Target, a bacterial TfoX N-terminal domain-containing protein: MKPNLKNKYLEKIQGIVFDARPRLSSSSHQLEFKNCFGAVAGYLDNQIFITCGKFGLALRLPPKSLDKLFEQRGVKTLKYFKNGHIKKEYAVIPKYLLEDKIGFKKLIDKSILFAKK

Starting binder, a nanobody (VHH): DVQLVESGGGLVQAGGSLGLSCAASGTISKFNVMGWYRQAPGKQREMVATSARNGITDYADSAKGRFTISRDNAKNTVYLQMNSLKPEDTAVYYCNYVAYRINKKSQRYWGQGTQVTVSS

Co-folded model of the target and the binder:
Amino acid sequence: MKPNLKNKYLEKIQGIVFDARPRLSSSSHQLEFKNCFGAVAGYLDNQIFITCGKFGLALRLPPKSLDKLFEQRGVKTLKYFKNGHIKKEYAVIPKYLLEDKIGFKKLIDKSILFAKK
Amino acid sequence: DVQLVESGGGLVQAGGSLGLSCAASGTISKFNVMGWYRQAPGKQREMVATSARNGITDYADSAKGRFTISRDNAKNTVYLQMNSLKPEDTAVYYCNYVAYRINKKSQRYWGQGTQVTVSS
């Protein structure tokens, strides 16, 4: 991954995470950001919950939340590479859903809760 | 390592105002969240306000409308303007700094604290 792209994804994912849940900085849980297959991923207590890369922004979510979310327009499965395997447990979130502040806060909460299990 | 120096505490009458300041020095991360926490005697430390280096802020319900957090990124300094102070705001106020570096665990630092006392 080119250094410019890594910095771009890091800034994007950190902005999205802290805009939705600024109180993660006061949480007792360990928040980390790591490189992941040409993307940047966010972890709580060593469990991935969010990733940002060429595909956009994806959340790791439980099966019932995924089923409901895939009924909405523009929600896609996650592939880190164009011809790669689908990463189960993830959904790529389209821009209009990222911009729905109330709805996105609920989605990221489900992702965070799923990571804590 | 990061060192934090608070200043600006003291004694003030109810309804009054105080400004707190906290300067961070040492190895400053590109992305960080600075903030103010407080602890009254016999109570748990609680968040008051936070400010991320990219401008995102948050406030505890008890602080909204009365307190304003701001920061000067060039000086690595965070400020808390406290207005309309009440006796229940009496506490030791602690500066907090959290660094989020790629491929590293987050690192949390605390200041020594500054006493704020609000008399009725």

The site combines a helical face of the target, including L10, Q14, F18, D19 and P22 to S26, with the strand from L31 to N35, nearby V40 and the loop residue Q30. Numbering is sequential along each chain and follows no antibody scheme. Target residues are marked as such below, and all others are the binder's.

All structures and effects here come from computation, and none from experiment. Each mutant is built on and compared with the baseline, the best design so far.

The first mutant pairs I56→D in CDR2 with R108→K in CDR3. I56 rests on target F18 and D19, and R108 hydrogen-bonds to the backbone of target S25. Predicted binding versus the baseline: much weaker. No reliable pose emerges. An aspartate may be repelled by target D19, and lysine may not reproduce arginine's hydrogen bond.

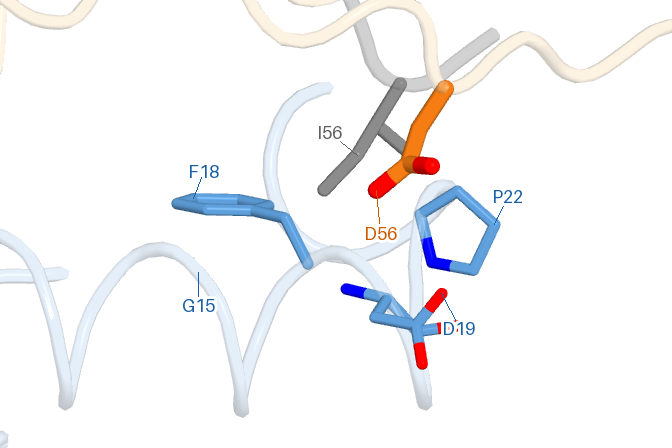
I56→D beside target F18, D19 and P22, with the old side chain gray, the new one orange and target residues blue. Here and below, any dashes link polar atoms that lie close in one sampled model; the discussion ignores those that don't recur across predictions.

D58→G comes with Y100→N. In CDR2, D58 touches target P22 and forms a salt bridge with target R23; in CDR3, Y100 lies against target F18, S25, L31 and F33. Where these mutations are made, predicted affinity falls steeply. The binder cannot be placed with confidence, plausibly because a charge pair and a large aromatic contact disappear together.

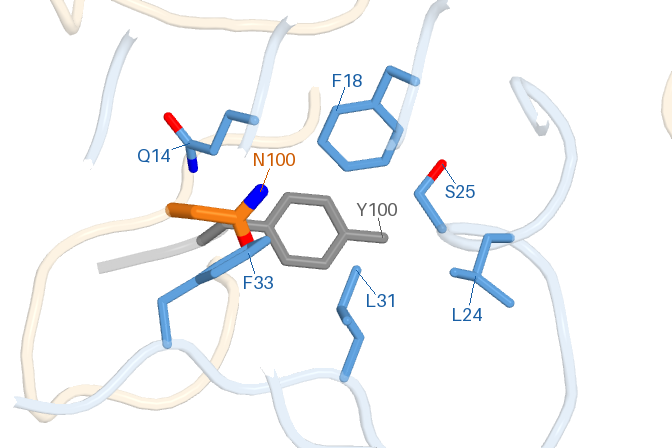
Y100→N among target F18, S25, L31 and F33.

R101→M and I102→D alter neighbours in CDR3. R101 only grazes target F33, while I102 nestles among target L10, F33, K34 and V40. The mutant's computed affinity comes out far behind the baseline's. Its pose is uncertain, but putting a charge into a largely hydrophobic patch is the likely cost.

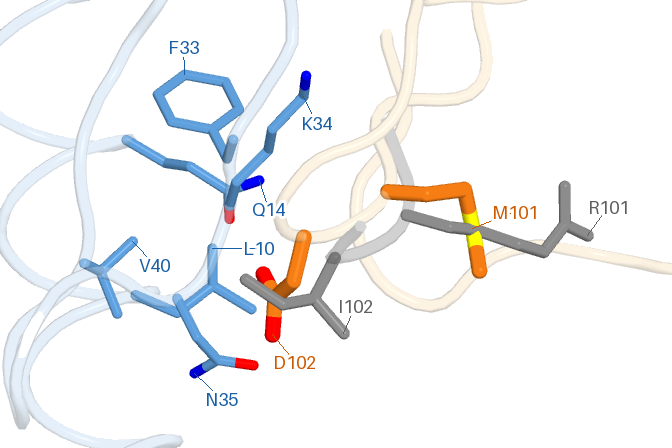
I102→D and R101→M, laid onto the baseline's pose, near target L10, F33, K34 and V40.

Also in CDR3, S106→N is paired with R108→Y. S106 hydrogen-bonds to target Q30 and the backbone of target L31, and R108 to the backbone of target S25. Under this mutant, interaction is expected to be strongly disfavoured. N106 keeps only the bond to target L31, Y108 finds no lasting partner, and I102 shifts off target F33. The missing hydrogen bonds probably help seat the loop.

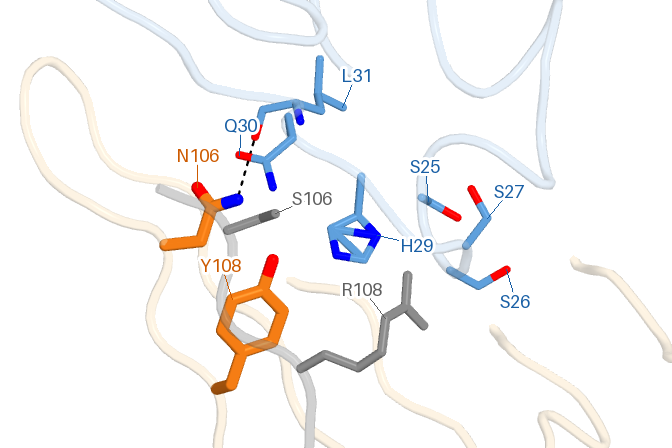
S106→N and R108→Y near target S25, Q30 and L31.

K30→Y in CDR1 and D58→N replace residues that form salt bridges with target E11 and R23, respectively. The prediction for this mutant: essentially no change in affinity. Y30 leans on target M1, and N58 lies against target P22 and R23. Neither salt bridge seems essential, though the new packing may compensate. The baseline stays.

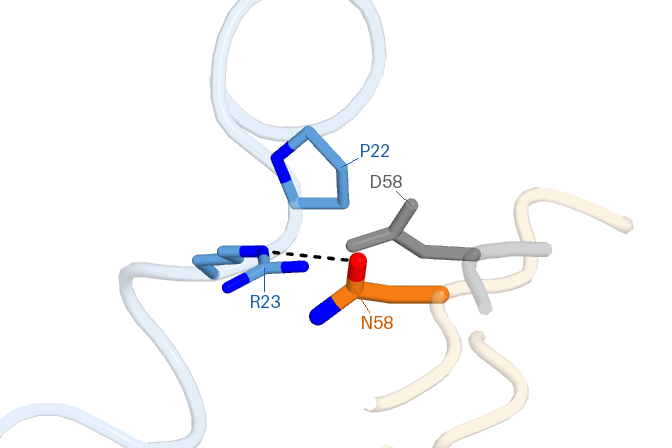
D58→N beside target P22 and R23.

V33→T in CDR1 accompanies Y100→V. V33 touches target S25, as does Y100, whose ring also meets target F18, L31 and F33. Modelled binding versus the baseline: far weaker. There is no dependable pose to inspect. Valine is hydrophobic but probably too short to replace the ring, and V33→T may add to the loss.

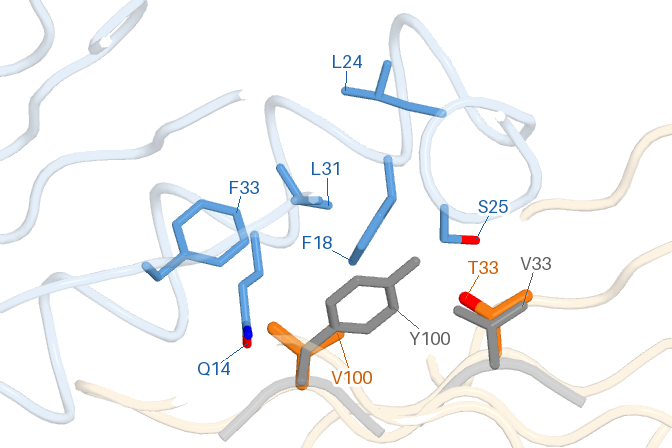
Y100→V and V33→T near target F18, S25, L31 and F33.

K30→N is combined with I56→T. K30 pairs with target E11, and I56 sits against target F18 and D19. With both in place, predicted affinity climbs, and this mutant becomes the baseline. N30 has no stable contact, but T56 and nearby N54 now hydrogen-bond to target D19, while V33 reaches target F18. A small hydroxyl side chain plausibly suits the carboxylate, although neither mutation is tested alone.

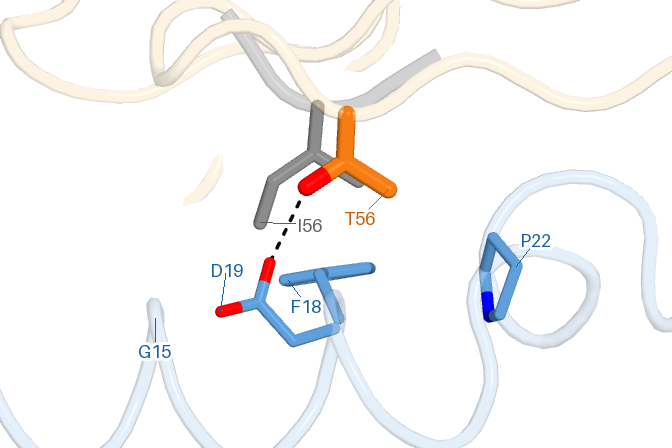
I56→T beside target F18, D19 and P22.

D58→G returns, now with Y100→I. D58 contacts target P22 and R23; in this baseline, Y100 meets target F18, L31 and F33 and makes a backbone hydrogen bond to target Q14. Set against the baseline, modelled affinity comes out far behind. No trustworthy pose is found. Branched isoleucine may fit poorly where a flat ring lay, and glycine leaves nothing to pair with target R23.

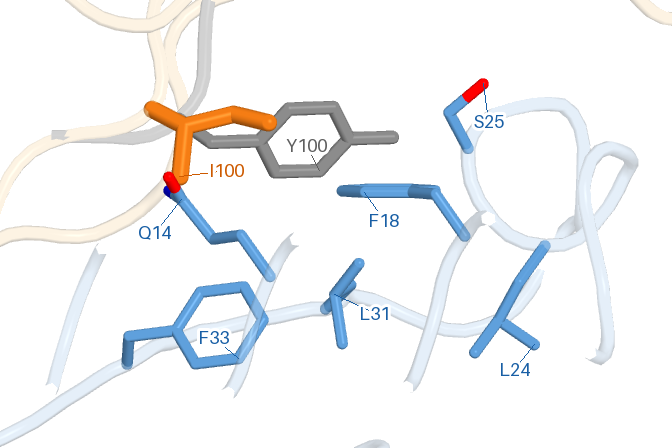
Y100→I among target Q14, F18, L31 and F33.

I102→L is made with S106→A. I102 contacts target L10, F33, K34, N35 and V40, and S106 bonds to target Q30 and L31. Interaction is predicted to be about unaffected, and neither mutation is kept. L102 holds on to target L10, K34 and V40, while A106 merely brushes target L31. Leucine appears to suit the patch, and the serine's bonds may be dispensable, unless opposing effects cancel.

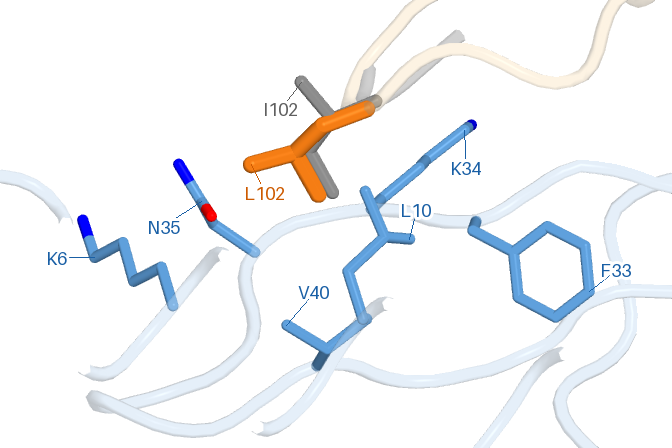
I102→L among target L10, F33, K34 and V40.

F31→L in CDR1 is paired with N54→Y in CDR2. F31 lies on target Q14 and F18, and N54 hydrogen-bonds to target D19. The computed result: a loss in affinity. The leucine contacts target L10 and Q14, Y54 bonds to target E11, and T56 now bonds to target D19 through its backbone instead. The new contacts may not repay the lost aromatic packing and side-chain hydrogen bonds.

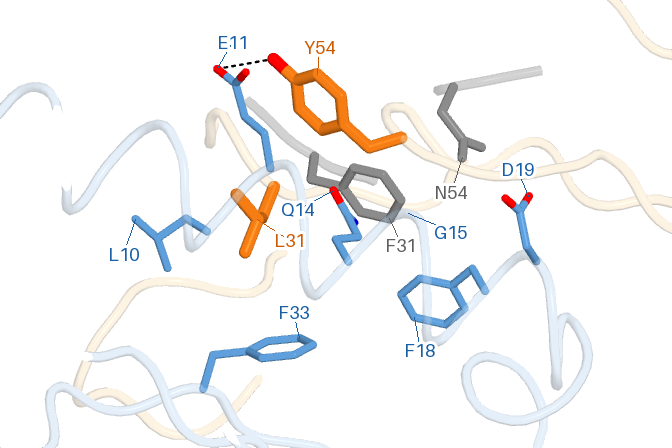
F31→L and N54→Y near target E11, Q14, F18 and D19.

T56→L and R108→M replace residues that hydrogen-bond to target D19 and the backbone of target S25, respectively. Expected binding versus the baseline: much weaker. L56 rests on target F18 and D19, M108 hardly reaches target S25, and N54 loses its bond as well. A likely cause is that neither new side chain can donate a hydrogen bond.

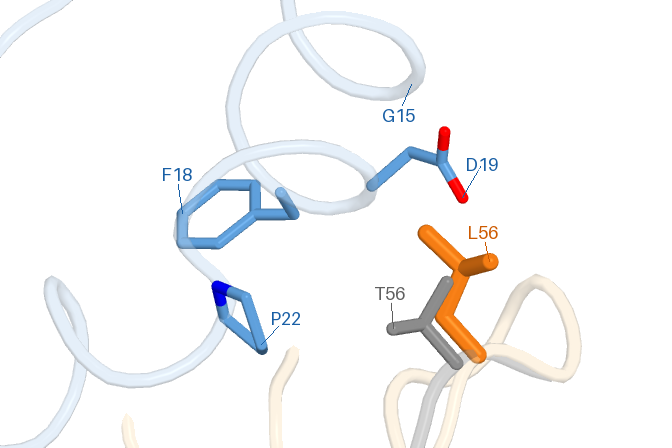
T56→L beside target F18, D19 and P22.

R53→T in CDR2 comes with I102→L. R53 has no consistent contact, while I102 occupies the patch around target L10, F33 and V40. Where these mutations are made, modelled affinity rises, and both pass into the baseline. T53 also has no regular partner, L102 keeps the patch apart from target F33, and S106 loses its bond to target L31. These contacts do not explain the gain.

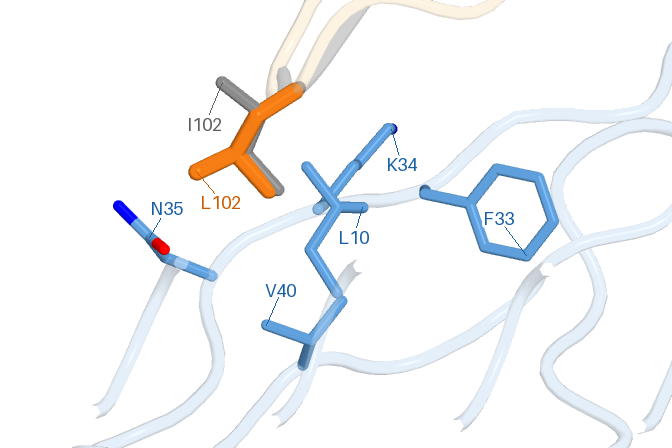
I102→L among target L10, K34, N35 and V40.

K104→H joins R108→Y in CDR3. K104 skims target E32 and F33, and R108 bonds to the backbone of target S25. Predicted affinity comes out behind that of the new baseline. H104 is as peripheral as the lysine, and Y108 only grazes target S25 and S27. The lost arginine bond is the likelier cause, since every mutant replacing R108 fares worse.

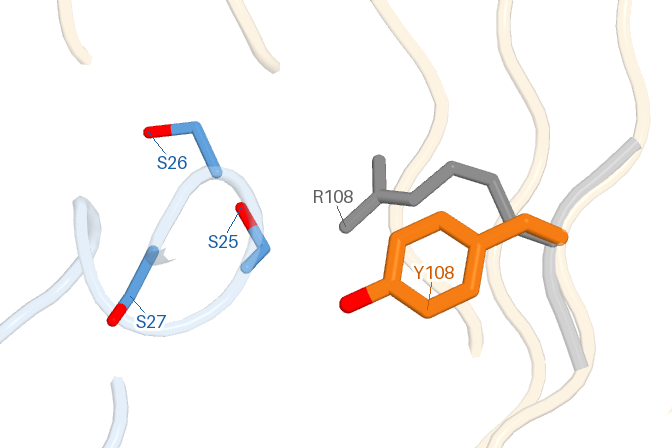
R108→Y beside target S25, S26 and S27.

F31→L is now combined with D58→E. F31 covers target Q14 and F18, while D58 touches target P22 and pairs with target R23. Under this mutant, interaction is predicted to be heavily disfavoured. E58 retains the aspartate's contacts, salt bridge included, whereas the leucine meets target E11 and Q14 and misses target F18. Losing that ring contact may matter, but it does not readily explain so large a drop.

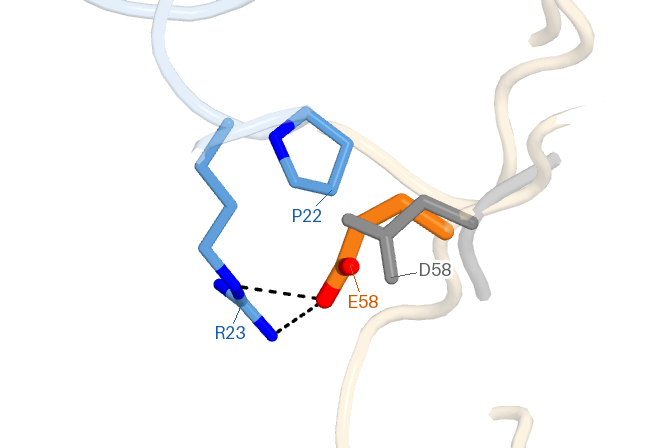
D58→E beside target P22 and R23.

Y100→N is paired with K105→R in CDR3. Y100 engages target Q14, F18, L31 and F33, while K105 lightly touches target Q30 and E32. The prediction for this mutant: a loss in affinity. N100 bonds to target Q14 and still meets target F33, but leaves target F18 and L31; R105 has no settled contact. Elsewhere N30 gains a bond to target E11, while V33, Y37 and S106 lose contacts. Asparagine seems too small and polar for this surface.

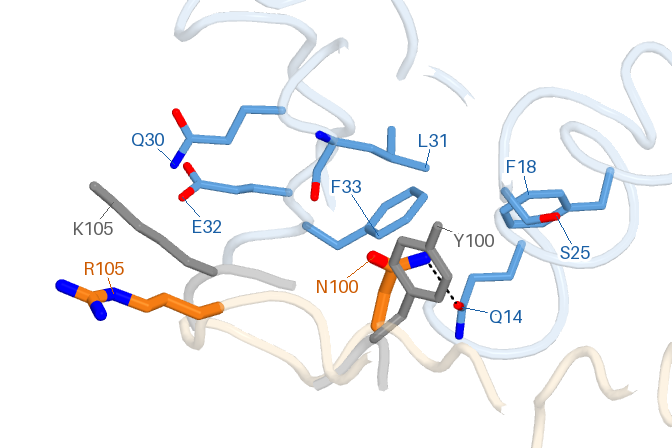
Y100→N and K105→R near target Q14, F18, Q30, E32 and F33.

T56→I, a reversion, comes with K105→P. T56 bonds to target D19 and touches target P22, and K105 skims target Q30 and E32. Computed binding versus the baseline: about equivalent, so the baseline stands. I56 rests on target D19 and P105 on target Q30. Either the threonine's hydrogen bond is worth little, or proline offsets its loss.

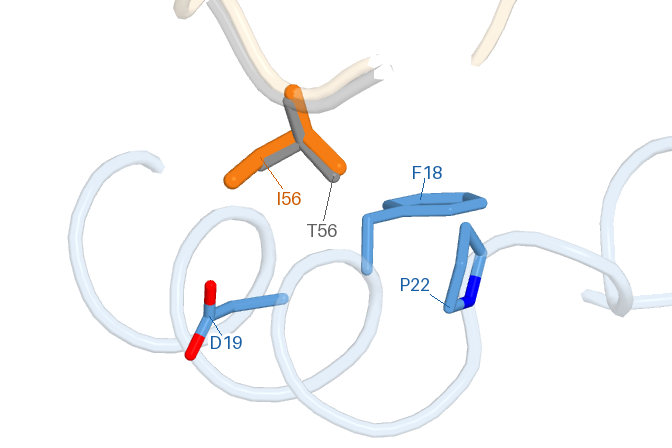
T56→I beside target F18, D19 and P22.

T57→Y in CDR2 accompanies N103→L in CDR3. T57 just reaches target P22; N103 pairs backbone to backbone with target F33 and bonds through its side chain to the backbone of target N35. With these mutations, expected affinity drops sharply. Y57 makes no lasting contact. L103 keeps the backbone pairing and lies on target K34 and N35, but L102 leaves target L10 and S106 loses its bond to target Q30. The asparagine's amide may be what aligns CDR3 along the strand.

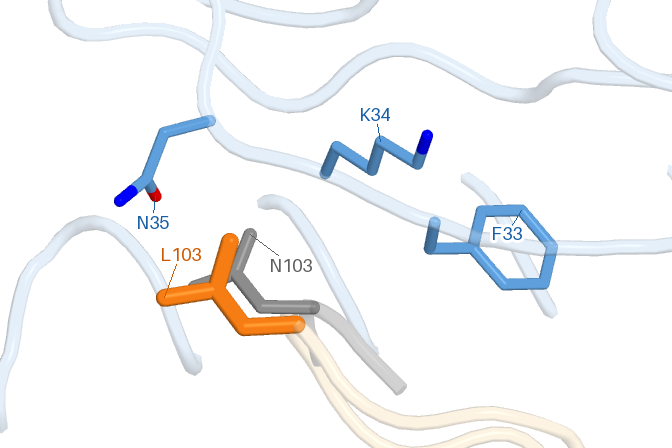
N103→L beside target F33, K34 and N35.

L102→V is made with K105→Y. L102 contacts target L10, K34, N35 and V40, while K105 brushes target Q30 and E32. Set against the baseline, predicted affinity comes out behind. V102 no longer reaches target V40, and Y105 lies along target Q30 and E32 and bonds to target N46. Valine probably underfills the patch, at a cost that the tyrosine's contacts do not recover.

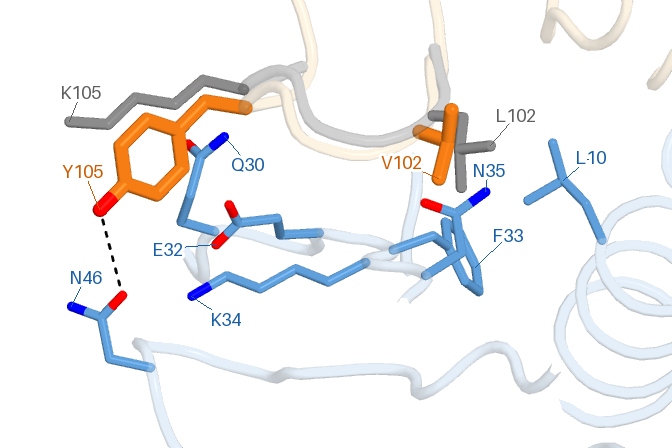
L102→V and K105→Y near target L10, Q30, E32, K34 and N46.

The best design overall carries K30→N, R53→T, I56→T and I102→L. It is predicted to bind better than the start, and its interface is modelled with confidence.

Its sequence: DVQLVESGGGLVQAGGSLGLSCAASGTISNFNVMGWYRQAPGKQREMVATSATNGTTDYADSAKGRFTISRDNAKNTVYLQMNSLKPEDTAVYYCNYVAYRLNKKSQRYWGQGTQVTVSS

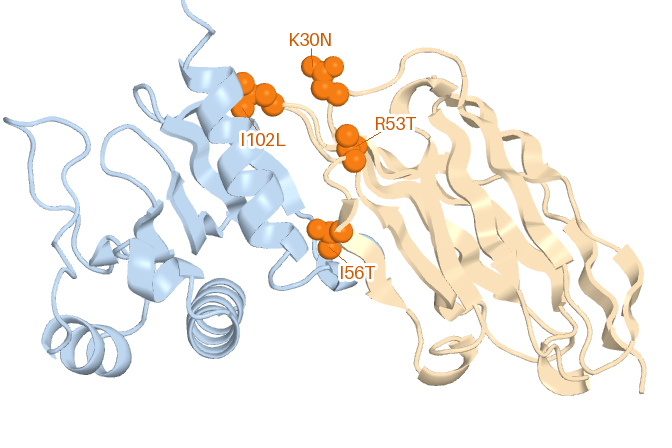
The whole final complex, with the target pale blue, the binder pale orange and side chains that differ from the start as orange spheres.

Because the mutations come in pairs, what this target wants at any one position is an inference. The predictions favour a CDR3 that covers hydrophobic surface and hydrogen-bonds to the target's backbone. That means a large aromatic at 100, with tyrosine over target F18, L31 and F33, and leucine or isoleucine at 102, long enough to reach target L10 and V40. It also means keeping N103 and R108 as donors to the backbone of target N35 and S25.

On the helical face, the predictions favour aromatic F31 against target F18 and small polar residues, N54 and T56, beside target D19, although isoleucine at 56 is tolerated alongside P105. Position 58 takes aspartate or asparagine against target P22 and R23, so size may count for more than charge. Positions 30, 53 and 105 appear more permissive.

The changes to avoid, as computed, are shrinking the side chains at 31, 100 or 102, placing aspartate at 56 or 102, putting glycine or glutamate at 58, and replacing N103 or R108, even when the positive charge at 108 is preserved.